# Fitting a nanobody to the helices of a DUF465 protein

How can one binder satisfy a row of acidic side chains and the nonpolar patch beside them? Charged groups need polar partners when they lose their water, while hydrocarbon needs a close fit. This helical site on a DUF465 domain-containing protein from Acidithiobacillaceae poses both problems.

Target: MQTEHQDLKKEFPQLAARMDVLQQSNAHFAKAFDEFNALTAEIEHIERNDAATGESVLEQMKKRRLALKDEIYQIASA

Starting nanobody: DVQLVESGGGLVQPGGSLRLSCAASGFIYHITIRSWFRQAPGKEREFIGAINWRDGTTYYAVSEKGRFTISRDNSKNTLYLQMNSLRPEDTAVYYCAAIVNPNRAPDVDAVHYWGQGTLVTVSS

The two are predicted to dock like this:
């Protein structure tokens, strides 16, 4: 299934302002945020352009993206 | 969970050539830009050039002098820097770097992961 682009600030609008602050003030958070966005873009590229990528690699990427999302949420909602 | 390991540094005479390698391992699927930097003694770390890993497009610092060529071997997850016509002022520690956000200008603050560096000494 072609999924919508995942945008953390649109998915969690109540945390968007806090995420903006954390991106500027917390290096660990900023790196996790960048990683989430990069994985999202790469997953979308693979799914849009036919998966020459193996199913196991795509699964690893999606698991990493979910772990980053959980970490980002935990920090932003704390 | 990302390792970048440089190799190929050493002592070379002026006018000589060296090819540096940077092997990447670990969870590398989110690395979109791989690049070379260098730091000469007493100077700041300086961008040399980069390659977009998705499409293979290379780009170089404005001060690039045409003596350095970046290439890759996608099957080995290895980045290369070919340096020709080396001069004493090229003496520096050369660093492999990974940049996750391709929209960032390629400076030290954009780098997500660094290698350990490999020393290149150009001296007679």
């Amino acid at each position: 299934m072609q999924t919508e682009h995942q945008d953390l600030k649109k998915e969690f609008p109540q945390l968007a302002a806090r995420m903006d602050v954390l991106q500027q003030s917390n290096a660990h958070f900023a790196k996790a945020f960048d990683e989430f966005n990069a994985l999202t873009a790469e997953i979308e590229h693979i799914e849009r352009n036919d998966a020459a990528t193996g199913e196991s690699v795509l699964e690893q990427m999606k698991k990493r993206r979910l772990a980053l999302k959980d970490e980002i949420y935990q920090i932003a909602s704390a | 969970d990302v390792q970048l390991v440089e190799s190929g540094g050493g002592l070379v005479q002026p006018g000589g050539s060296l090819r540096l390698s940077c092997a990447a391992s670990g969870f590398i699927y989110h690395i979109t830009i791989r690049s070379w930097f260098r730091q000469a003694p007493g100077k700041e770390r300086e961008f040399i050039g980069a390659i977009n890993w998705r499409d293979g497009t290379t780009y170089y610092a404005v001060s690039e002098k045409g003596r350095f060529t970046i290439s890759r071997d996608n099957s080995k997850n290895t980045l290369y820097l070919q340096m020709n016509s080396l001069r004493p002022e090229d003496t520096a520690v050369y660093y492999c770097a990974a940049i996750v956000n391709p929209n960032r200008a390629p400076d030290v603050d954009a780098v997500h992961y660094w290698g350990q560096g490999t020393l290149v000494t150009v001296s007679s």

Every structure and binding effect here is computed rather than measured. Numbering runs sequentially along each chain, without an antibody scheme. Each candidate is built from, and compared with, the best design so far, called the reference.

## CDR1 across the helices

What happens with F to L at position 27, I to F at 31 and T to K at 32, all in the binder's CDR1 loop?

Prediction: Binding is tighter, and this becomes the reference. L27 keeps the old contacts with target Q60, M61 and R64 but gives up L39. Positions 31 and 32 had no steady partners; now F31 grazes target E35 and K32 forms a salt bridge with target E42. Binder H30 and V100 gain contact with target A38, while binder H112 loses its hydrogen bond to E35. The new charge pair plausibly helps, though no edit is isolated.

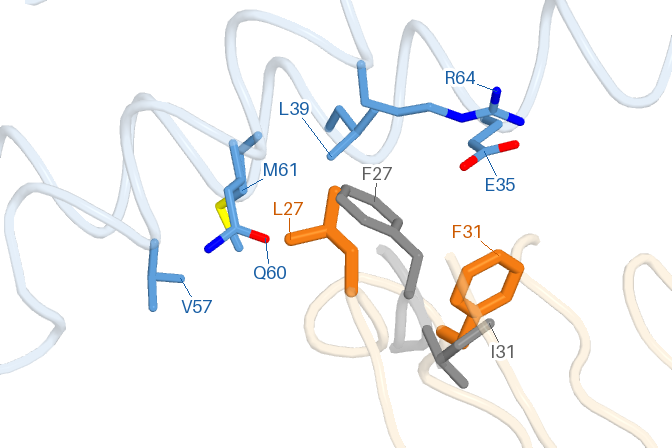
F to L at 27 and I to F at 31 near target E35, L39 and M61, with old side chains gray, new ones orange and target residues blue. Each close-up shows one of several predicted models, with close polar atoms joined by dashes; a bond that most other predictions lack is treated as absent in the text.

What about Y to L at position 29, with V to Q at 111 in CDR3?

Prediction: The candidate is expected to bind more tightly, so both edits carry forward. Y29 lay against target V57, whereas L29 meets M61, a suitably nonpolar partner. Position 111 keeps its backbone hydrogen bond to target K31, and binder F31 settles against target E35. Either edit could be responsible.

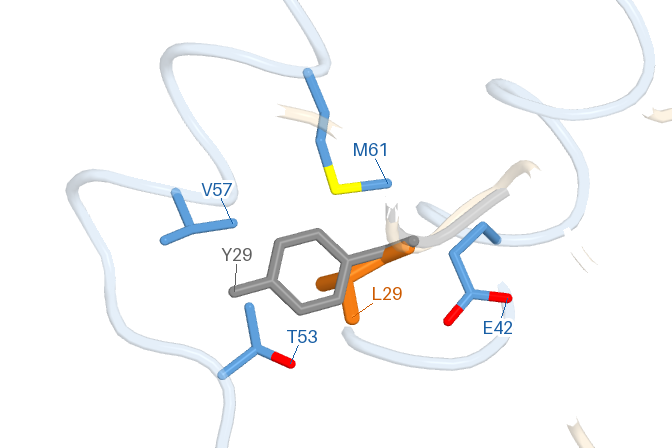
Y to L at 29, with target E42, T53, V57 and M61.

How does the site respond to L to K at position 29, K to R at 32 and A to L at 110 in CDR3?

Prediction: Binding is far weaker, and the reference stands. R32 still pairs with target E42, and L110 rests on target A27 where alanine skimmed K31. K29 loses target M61 and only brushes E42 and T53, so lost nonpolar packing is one possible cause.

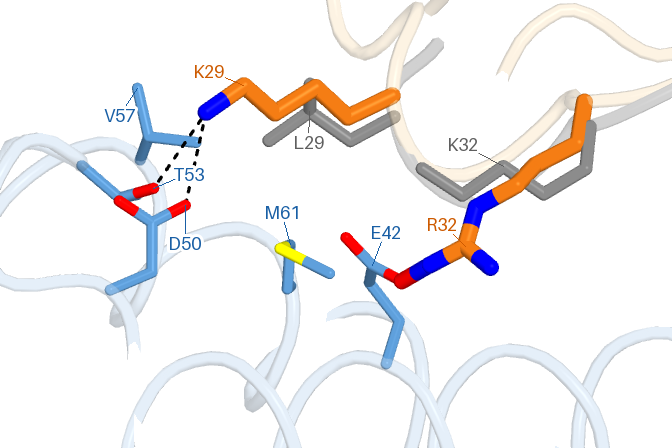
L to K at 29 and K to R at 32, near target E42, T53 and M61.

## The three loops and the charged surface

Suppose we make F to P at position 31 and Q to V at 111?

Prediction: By the model, this candidate is far less likely to bind. In the reference, F31 lies against target E35 and Q111 makes a backbone hydrogen bond to target K31. The variant has no reliable placement, so its contacts are unknown. Proline restricts the backbone and might distort CDR1.

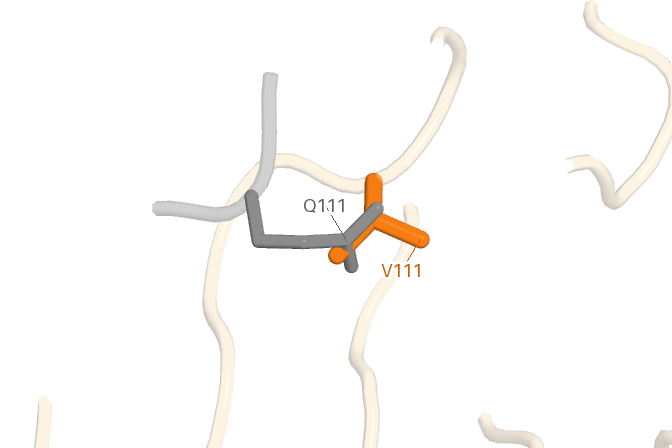
Q to V at 111, with no target residue close enough to draw.

What follows from R to M at position 54 in CDR2, plus N to Y at 101 and D to E at 109 in CDR3?

Prediction: Binding becomes much less likely, with no trustworthy bound arrangement. Methionine cannot reproduce R54's salt bridge to target E42. However, N101's light touch on target D34 and D109's backbone hydrogen bond to target K31 may also be disturbed.

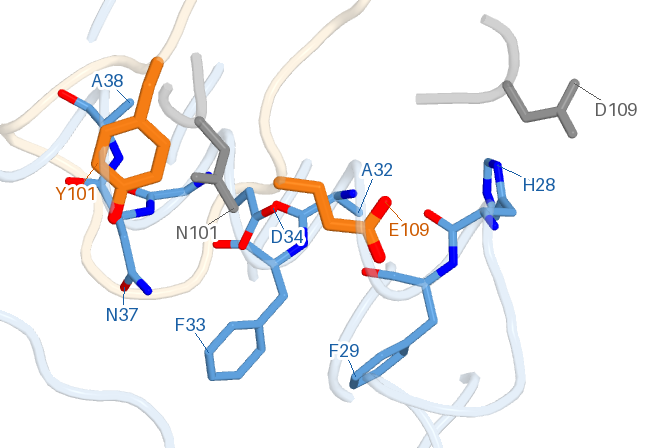
N to Y at 101 and D to E at 109, overlaid on the reference pose near target F33, D34 and N37.

And L to F at position 27, K to N at 32 and Q to V at 111?

Prediction: The model rates binding far less likely and leaves the complex unresolved. Two edits restore starting residues, at the contacts with target Q60, M61 and R64 and with target K31. The other removes the charge facing target E42, a reasonable suspect that this combination cannot single out.

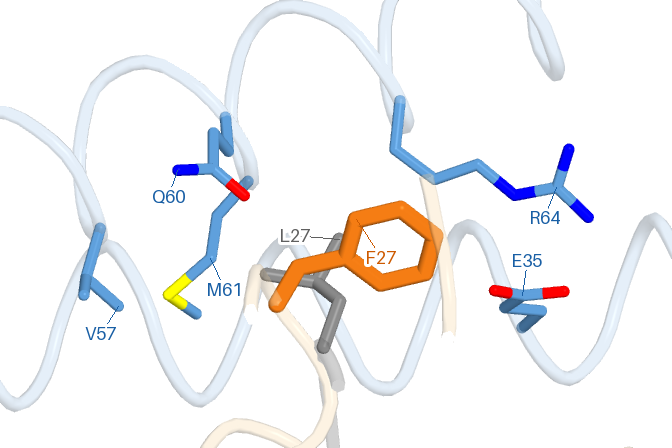
L to F at 27, near target Q60, M61 and R64.

What does N to R at position 101 do alone?

Prediction: It gives far weaker binding. Asparagine only grazed target D34, while arginine lies against it and forms a salt bridge, but the binder's pose shifts. Accommodating the longer side chain may compromise the fit elsewhere. An attractive local contact need not improve the whole interface.

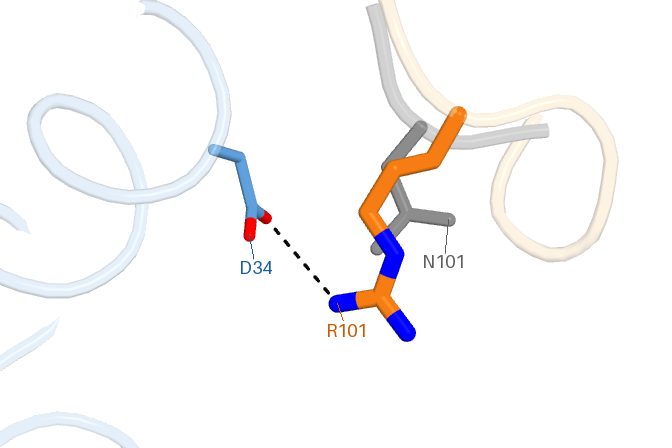
N to R at 101, beside target D34.

How about R to K at position 54 with Q to E at 111?

Prediction: The pair makes binding much less likely, and no dependable pose emerges. Lysine keeps the charge that R54 offered target E42, but has less reach. Glutamate adds an acid at the backbone contact with target K31, on a surface already rich in acids. Either could matter.

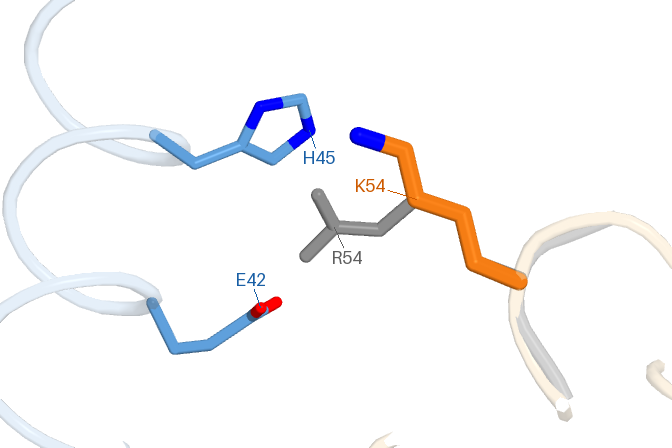
R to K at 54, superimposed on the reference pose with target E42 and H45.

## Around target R64, K31 and E42

What comes of L to G at position 27 and Y to K at 113 in CDR3?

Prediction: This candidate is far less likely to bind, and its placement is uncertain. Glycine has no side chain to cover target Q60, M61 and R64 as leucine did. Lysine puts a positive charge where tyrosine lightly touched R64, possibly adding repulsion.

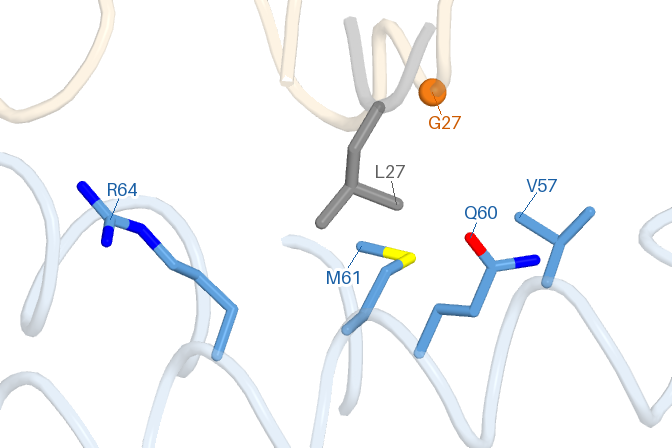
L to G at 27, laid onto the reference pose beside target Q60, M61 and R64.

What if CDR3 takes N to H at position 101, D to E at 109 and A to W at 110?

Prediction: The modelled likelihood of binding falls steeply, with no credible pose. The original residues make light or backbone contacts with target D34 and K31. All three replacements are larger, so crowding is conceivable.

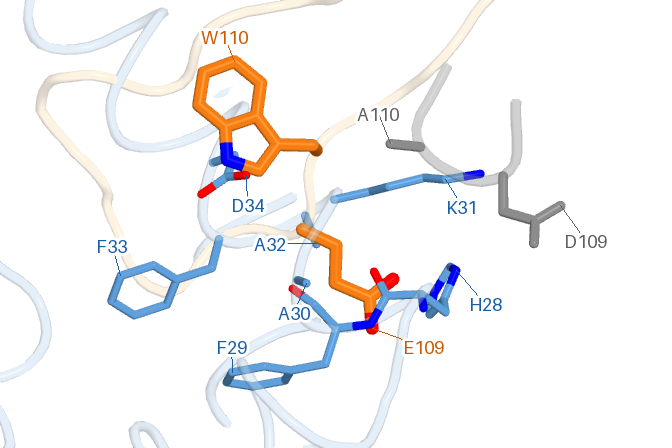
A to W at 110 and D to E at 109, overlaid on the reference pose near target A30, K31 and D34.

Where do R to F at position 54 and A to G at 110 lead?

Prediction: Binding is far less likely, and the model cannot settle on a complex. Phenylalanine forfeits the charge pair with target E42. Glycine, replacing an alanine that skimmed target K31, may also loosen CDR3.

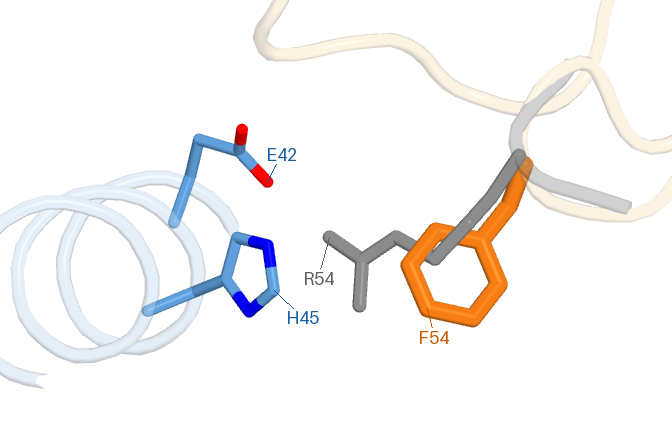
R to F at 54, placed on the reference pose with target E42 and H45.

What does K to N at position 32 do by itself?

Prediction: This single edit makes binding far less likely, leaving no reliable pose. Asparagine is shorter than lysine and neutral, so it cannot keep the salt bridge to target E42. We can infer that the reference leans heavily on this lysine.

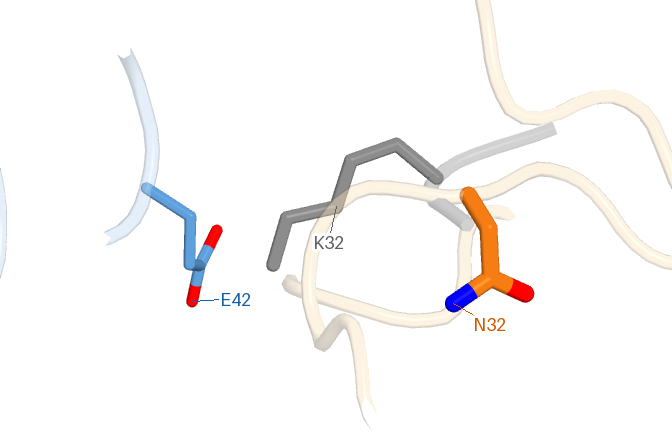
K to N at 32, beside target E42.

## CDR3 and its CDR1 neighbours

How does the binder fare with L to F at position 27, V to L at 100 and H to F at 112?

Prediction: It is much less likely to bind, and its new contacts cannot be assigned. In the reference, V100 fits against target D34 and A38, and H112 touches target K31 and hydrogen bonds to its backbone. F112 loses that side-chain bonding ability, while extra bulk at 100, or at 27 beside target M61, might fit poorly.

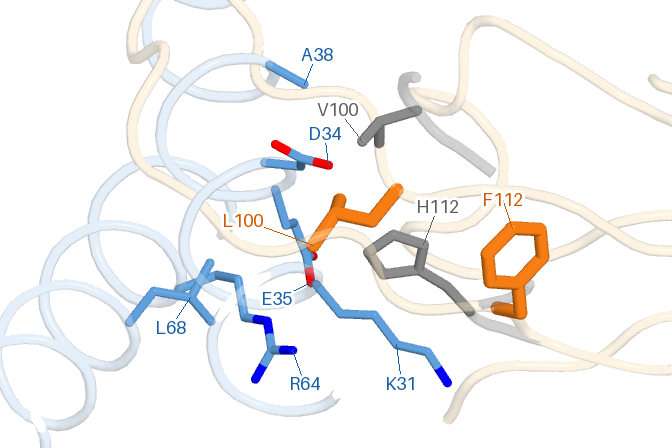
H to F at 112 and V to L at 100, overlaid on the reference pose near target K31, D34, E35 and A38.

What about V to R at position 100 with A to W at 110?

Prediction: The model finds binding far less likely and offers no convincing arrangement. Although target D34 could attract arginine, valine's place against D34 and A38 may be too cramped. Tryptophan adds bulk beside target K31, so the cause remains open.

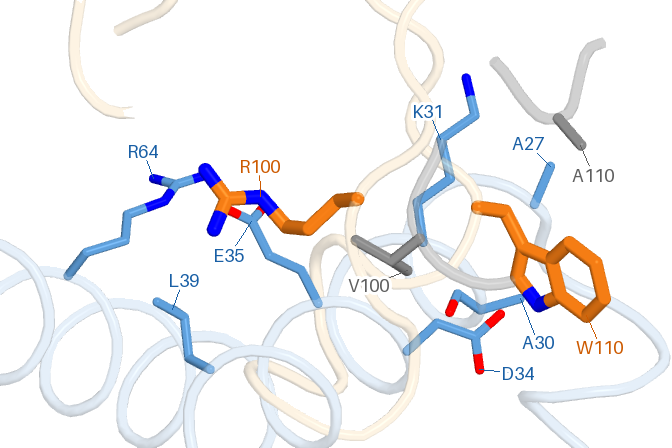
A to W at 110 and V to R at 100, superimposed on the reference pose near target K31, D34 and E35.

What happens with I to G at position 99 in CDR3?

Prediction: Binding tightens, and this candidate becomes the reference. Neither residue has a steady target contact, and binder D109 loses its backbone hydrogen bond to target K31. The contacts do not explain the gain; perhaps glycine lets the loop sit with less strain.

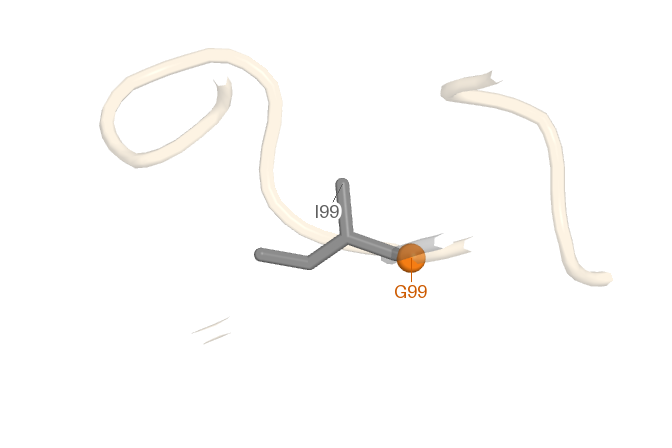
I to G at 99, with no target residue near enough to show.

How does this reference respond to L to H at position 29, K to N at 32 and H to Q at 112?

Prediction: The candidate binds far more weakly in the model. H29 keeps target M61 but exchanges E42 for V57. Q112 hydrogen bonds to the backbone of target K31, replacing histidine's packing against K31 and E35. N32 merely grazes target E42, and the lost salt bridge fits that edit's earlier result alone.

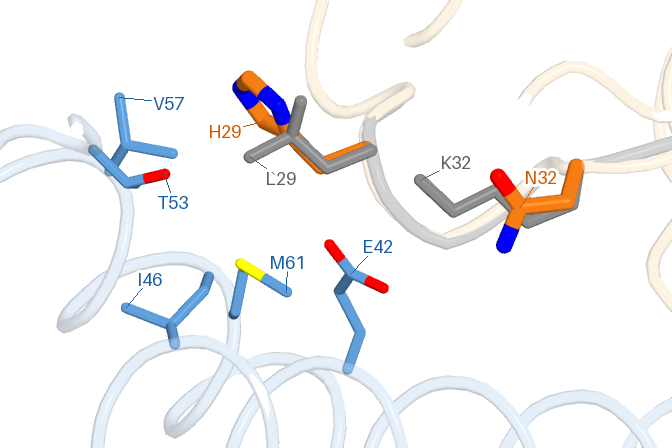
L to H at 29 and K to N at 32, near target E42, V57 and M61.

And L to E at position 27 with A to P at 110?

Prediction: Binding is much less likely, with no secure pose, so the reference stays. Glutamate could in principle pair with target R64, but is a poor substitute for leucine against M61. Proline may separately constrain the loop beside target K31.

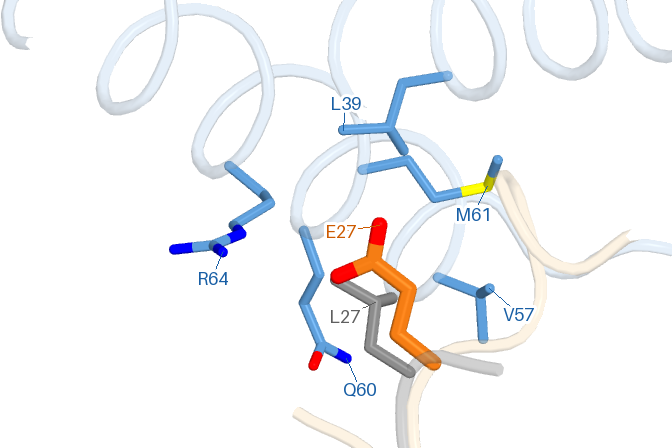
L to E at 27, laid onto the reference pose near target Q60, M61 and R64.

## The whole interface

The best design carries F to L at 27, Y to L at 29, I to F at 31, T to K at 32, I to G at 99 and V to Q at 111. It is predicted to bind far more tightly than the start, with a confidently modelled interface.

Final nanobody: DVQLVESGGGLVQPGGSLRLSCAASGLILHFKIRSWFRQAPGKEREFIGAINWRDGTTYYAVSEKGRFTISRDNSKNTLYLQMNSLRPEDTAVYYCAAGVNPNRAPDVDAQHYWGQGTLVTVSS

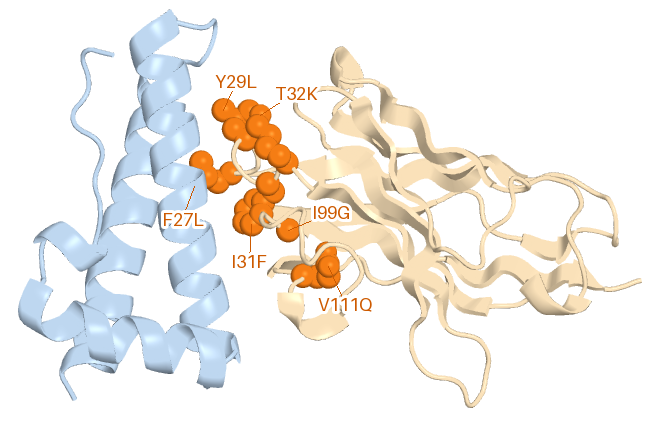
The final complex, with the target pale blue, the binder pale orange and side chains that differ from the start as orange spheres.

What does this target want? In CDR1, the predictions favor leucines at 27 and 29 against target M61, and lysine at 32 paired with target E42. Between them, binder H30 hydrogen bonds to target E35 and covers A38, L39 and E42, while the aromatic binder residue F31 also meets E35. Of these positions, only 32 is tested alone, and 30 is never varied.

In CDR3, they favor glycine at 99, a compact valine at 100 against target D34, E35 and A38, and a small polar asparagine at 101 hydrogen bonding to D34. Binder Q111 and H112 engage target K31.

The predictions argue most directly against asparagine at 32 and arginine at 101. With less certainty, because the edits come in groups, they disfavor charge at 27 or 29, proline at 31 or 110, and extra bulk at 100 or 110. The same caution applies to replacing binder R54, although its salt bridge is not among the final design's contacts.